# Variants of a minibinder against a LAGLIDADG homing endonuclease domain protein

The target was a homing endonuclease LAGLIDADG domain-containing protein from Bacteria candidate phyla.

Target sequence: MSSADNQQERFNFANWIVGFVDGEGCFTVSFFSHPKSRLRLKWQVFPEFVITQGIKSQATLEKIKDFLGCGKIYLNKRRDNHHEHLVKFVVRDRNDLLTKILPFFEENQLRTAKINDFAIFAKIIKMMQKGNHLQEKGLAKIRLLVQKMNNRKFR

Starting binder sequence: MKYYLELETEDGKLFAAGASERNGYKIFAIPNEEEDAPWAAVDYEDEEISPEEFVELAKEAIKENFGVDDYSKVELDVIE

All structures and effects on binding were computed, and none was measured experimentally.

(1) For E35D, the predicted effect on binding was neutral. Binder loop residue E35 lay against target L39 and hydrogen-bonded to the backbone of target R40. The shorter aspartate lost that bond but touched target L39 and L134, suggesting that the bond was dispensable. The starting design remained the running best.

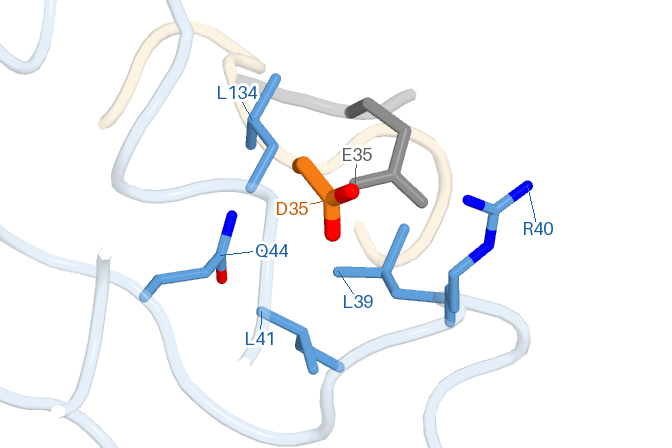
E35D near target L39, R40 and L134, with the old side chain gray, the new one orange and target residues blue. In every panel, a dashed line is a polar contact in that particular model; some don't hold up in repeat predictions, and the text doesn't count them.

(2) W39L/I49F was assessed as a probably worse binder and was dropped. Binder loop residue W39 covered target F46, E48 and R92, whereas leucine no longer reached E48. In another loop, I49 had no stable contact and phenylalanine only grazed target R79. Losing the broad indole ring was a plausible cause, although the mutations were not separated.

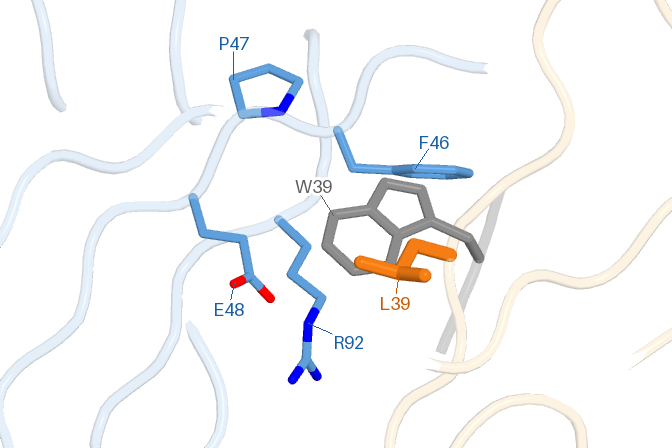
W39L with target F46, P47, E48 and R92.

(3) The A41E variant was predicted to bind worse and was not kept. A41, in binder strand 4, lightly touched target R92. The glutamate could not be placed with confidence, so contacts did not explain the result.

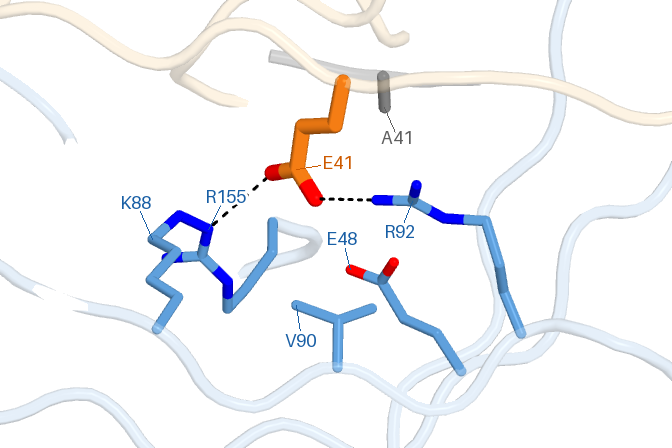
A41E with target E48, K88, V90 and R92.

(4) Variant R22D behaved as an improved binder in the predictions and became the running best. Binder loop residue R22 had no persistent contact, while aspartate brushed target S30 and F31. Target F32 also exchanged binder Y4 for F28 as a partner. These changes were small, and replacing a positive charge with a negative one may have suited the largely basic target surface.

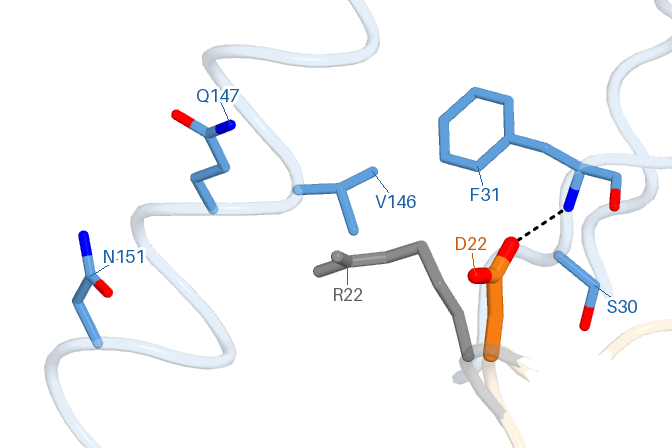
R22D with target S30 and F31.

(5) For S20L/F28I, the computed verdict was strongly unfavorable, and the pair was discarded. F28, in binder strand 3, rested on target S30, F32 and F46, but isoleucine retained only F46. Loop position 20 lost its faint contacts with target S30 and F31, and the binder shifted on the target. A branched side chain may have been a poor substitute for the flat ring, though S20L could also have contributed.

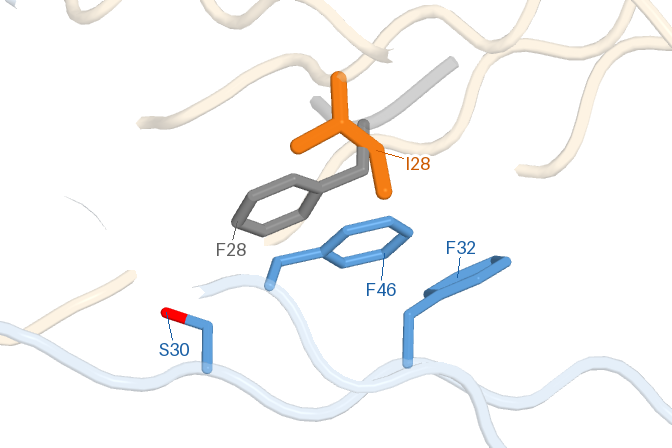
F28I with target S30, F32 and F46.

(6) N65D was predicted to be a better binder and was carried forward. N65, in binder helix 1, hydrogen-bonded to target Y74. Aspartate kept this bond, packed against the same tyrosine and added salt bridges to target K72 and R92. The gain probably came from placing a charge beside two basic residues with almost no change in shape.

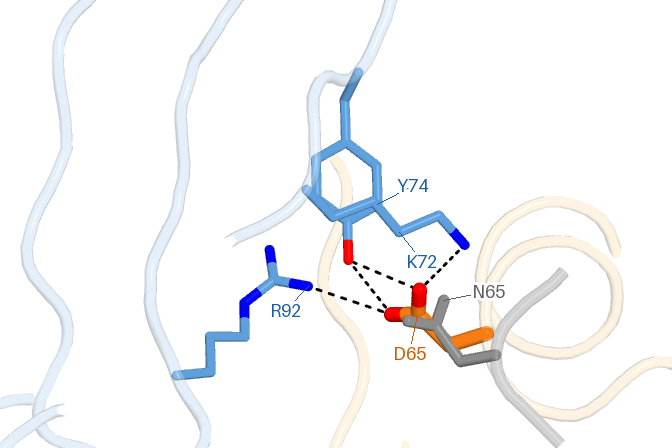
N65D with target K72, Y74 and R92.

(7) The N23G variant was expected to bind about as well as the running best and was not adopted. Binder loop residue N23 hydrogen-bonded to target S30, whereas glycine only skimmed target F154. Either that bond mattered little or other changes, such as a new backbone hydrogen bond between binder A37 and target Q44, offset its loss.

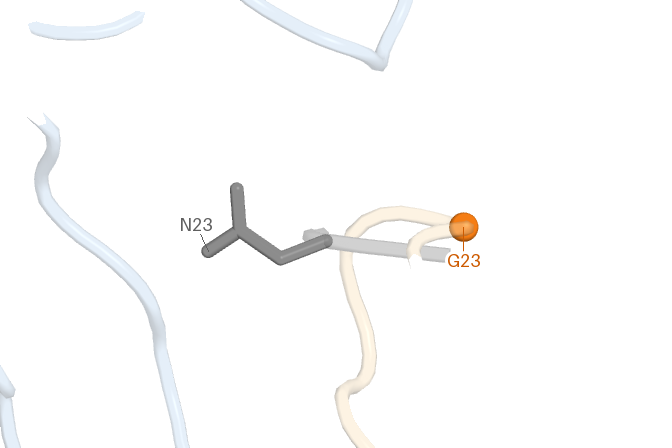
N23G, with the old binder superimposed on the new pose and no target residue near enough to draw.

(8) Variant F28Y/A37P was modelled as an improved binder, and both mutations were retained. In binder strand 3, tyrosine preserved the ring contacts with target F32 and F46 and added a hydrogen bond to target S30. Loop residue A37 had scarcely reached target Q44, while proline sat against target L39. The added hydroxyl, a stiffer loop or new backbone bonds from binder L5 and A17 to target H34 could each have helped.

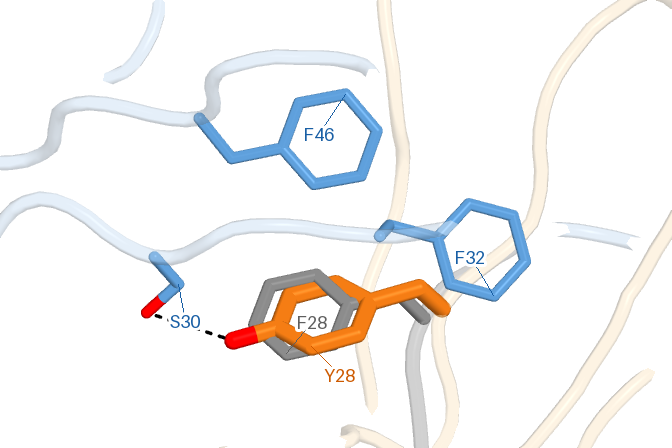
F28Y with target S30, F32 and F46.

(9) For A19S/D77N, the predicted effect was strongly unfavorable, and neither mutation was kept. D77, in binder strand 5, had formed a salt bridge with target K36, and A19, in strand 2, had grazed target F32. Neither replacement held a stable contact, and the binder moved, losing contacts with target H34 and R38. The lost charge or a polar group near the aromatic patch may have been responsible.

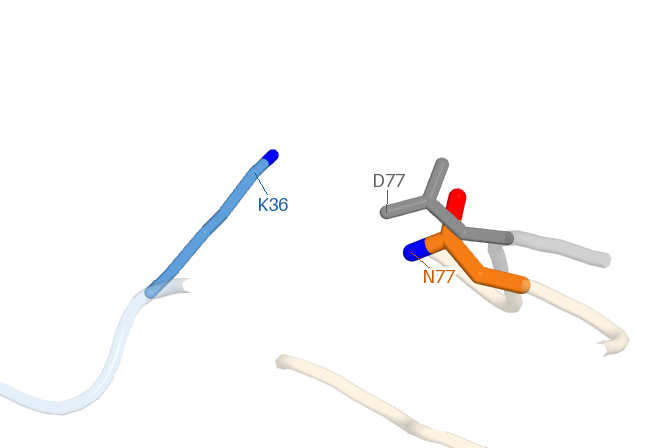
D77N with target K36.

(10) E64K was assessed as a probably neutral change, leaving the running best in place. E64, in binder helix 1, made a salt bridge and a backbone hydrogen bond with target K72 and lay against both K72 and Y74. Lysine kept only the contact with target Y74. The contacts did not explain why this charge reversal was tolerated.

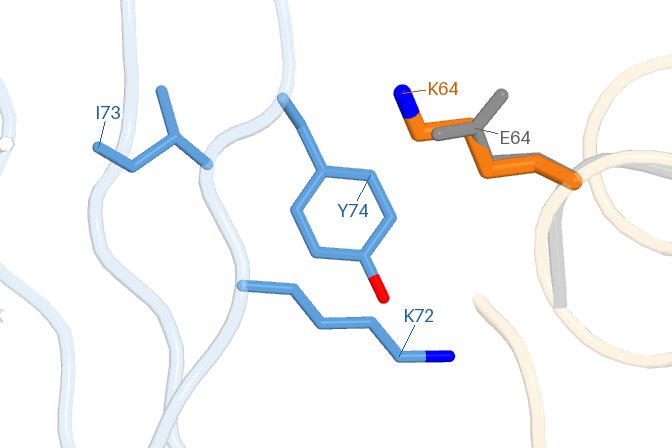
E64K with target K72, I73 and Y74.

(11) The I30R variant was predicted to bind worse and was set aside. I30, in binder strand 3, packed against target F32 and F46. Arginine left both rings, instead touching target L39 and hydrogen-bonding to target Q44. The new polar contact apparently did not repay the loss of hydrophobic packing.

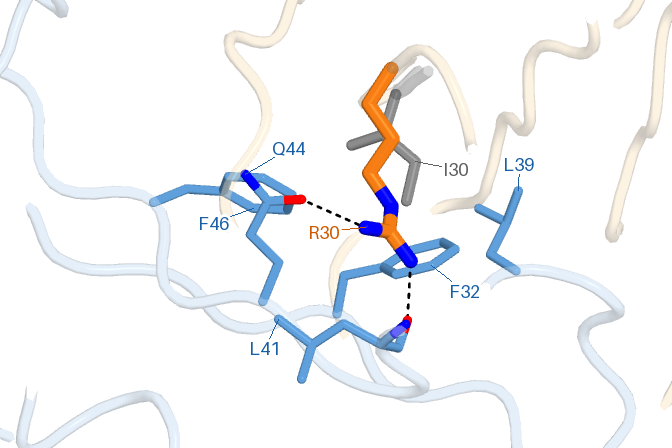
I30R with target F32, L39, Q44 and F46.

(12) Variant A17S/N23Y behaved as a compromised binder in the predictions and was dropped. In binder strand 2, position 17 traded a backbone hydrogen bond to target H34 for contact with target F32. Loop position 23 traded its bond to target S30 for contact with target R155. Since glycine had lost that bond without penalty, the bulk of tyrosine or the change at 17 was the likelier cause.

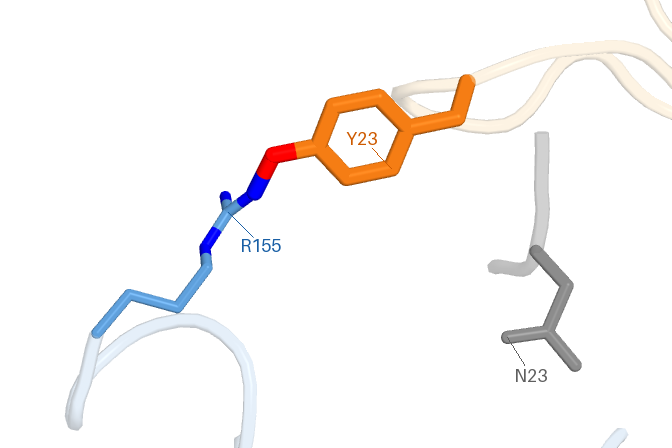
N23Y with target R155, the old binder superimposed on the new pose.

(13) For A16L/A19L, the computed verdict was favorable, and the pair joined the running best. Both positions lay in binder strand 2. A16 touched only target H34, whereas leucine also reached target K36 and S37. Position 19 stayed in marginal contact with target F32. Fuller packing against the target loop pointed to L16, but neither mutation was tested alone.

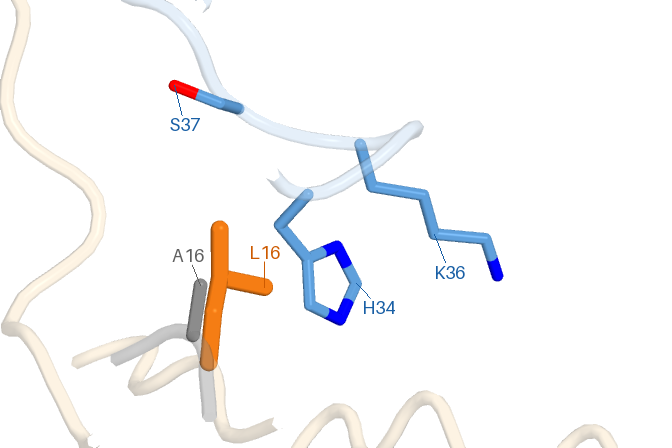
A16L with target H34, K36 and S37.

(14) N32D was predicted to be a neutral change and was not adopted. Binder loop residue N32 hydrogen-bonded to the backbone of target K36 and R38 and leaned on R38. Aspartate still bonded to and packed against target R38, adding a salt bridge there, but lost the bond to K36. Gain and loss may have cancelled.

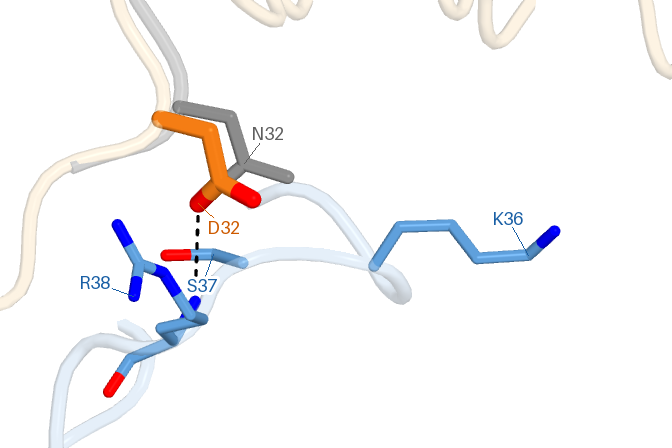
N32D with target K36, S37 and R38.

(15) The N32G variant was expected to bind worse, so N32 stayed. Glycine lost the hydrogen bonds to target K36 and R38 and only brushed target R38 and L39. Together with the tolerance of aspartate, this suggested that the binder loop needed a short polar side chain to hold the target backbone.

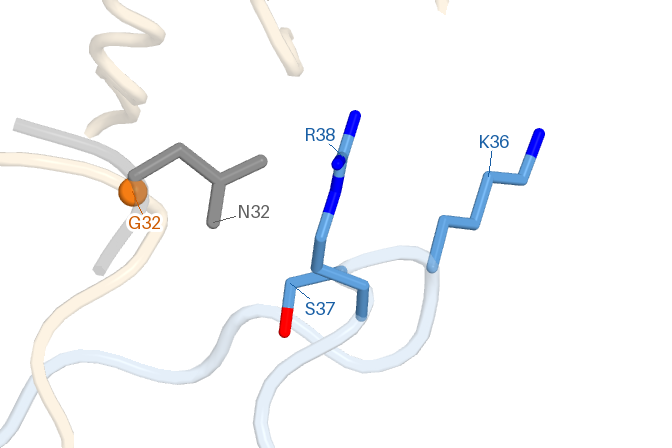
N32G with target K36, S37 and R38.

(16) Variant E34K/A41K was modelled as a compromised binder and was discarded. Binder loop position 34 still touched target R38 but lost its salt bridge. In strand 4, where alanine had just reached target R92, lysine paired with target E48 but brought a positive charge close to R92. Either mutation could have hurt. Given the A41E result, position 41 may simply have had little room for a long, charged side chain.

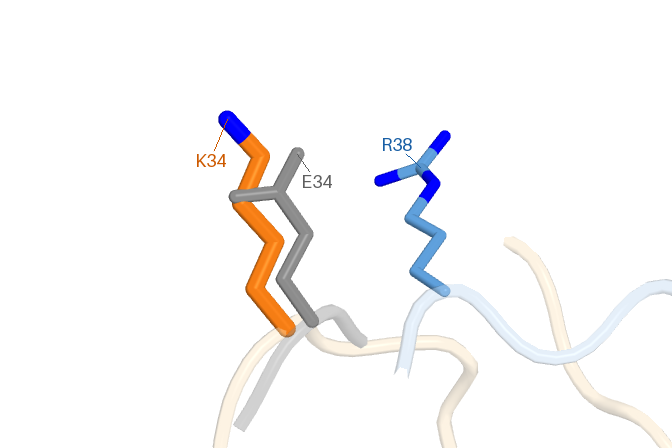
E34K with target R38.

(17) For Y4H, the predicted effect was neutral, and the running best was unchanged. In binder strand 1, tyrosine and histidine both rested on target H34 and P35, suggesting that the smaller ring sufficed.

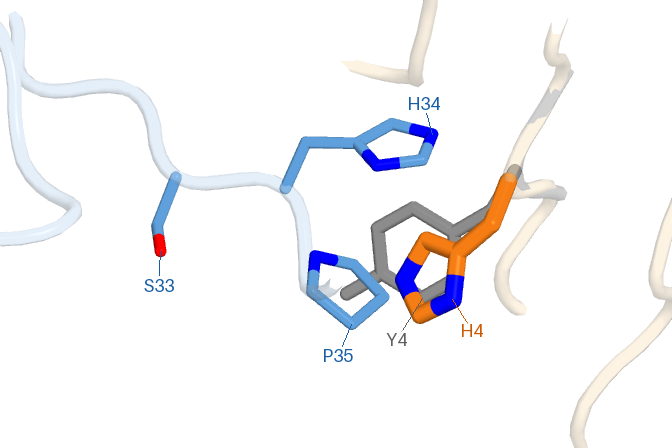
Y4H with target S33, H34 and P35.

The best design overall carried A16L/A19L/R22D/F28Y/A37P/N65D. It ranked far above the starting design in predicted binding, and its interface was modelled with confidence.

Final binder sequence: MKYYLELETEDGKLFLAGLSEDNGYKIYAIPNEEEDPPWAAVDYEDEEISPEEFVELAKEAIKEDFGVDDYSKVELDVIE

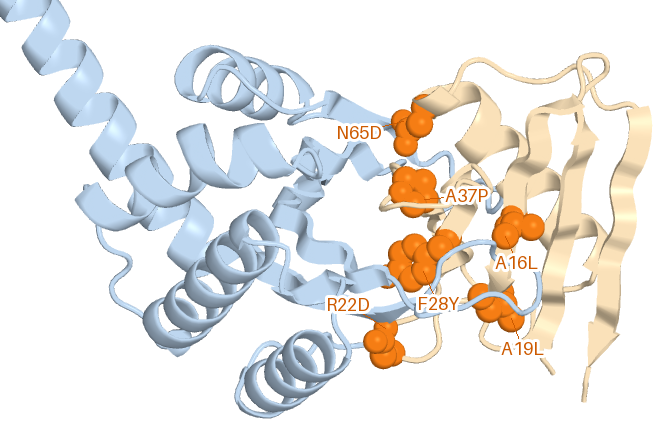
The final complex, with the target pale blue, the binder pale orange and side chains that differ from the start as orange spheres.

The predictions favored a hydrophobic center over target F32 and F46, built from an aromatic ring at binder position 28, an aliphatic side chain at 30 and tryptophan at 39. Along the target loop from H34 to L39, they favored a short hydrogen-bonding side chain at binder position 32, leucine at 16 and proline at 37, with leucine at 19 near target F32. The evidence for positions 16, 19, 28, 37 and 39 came only from paired mutations.

Around this center, the predictions favored acidic residues, most clearly binder D65 beside target K72 and R92, and also D22. Binder positions 4, 23, 35 and 64 each tolerated a substitution, so not every polar contact was essential. The predictions argued against arginine at binder position 30, glycine at 32 and long charged side chains at 41. The largest predicted losses came from S20L/F28I and A19S/D77N, both of which displaced the binder.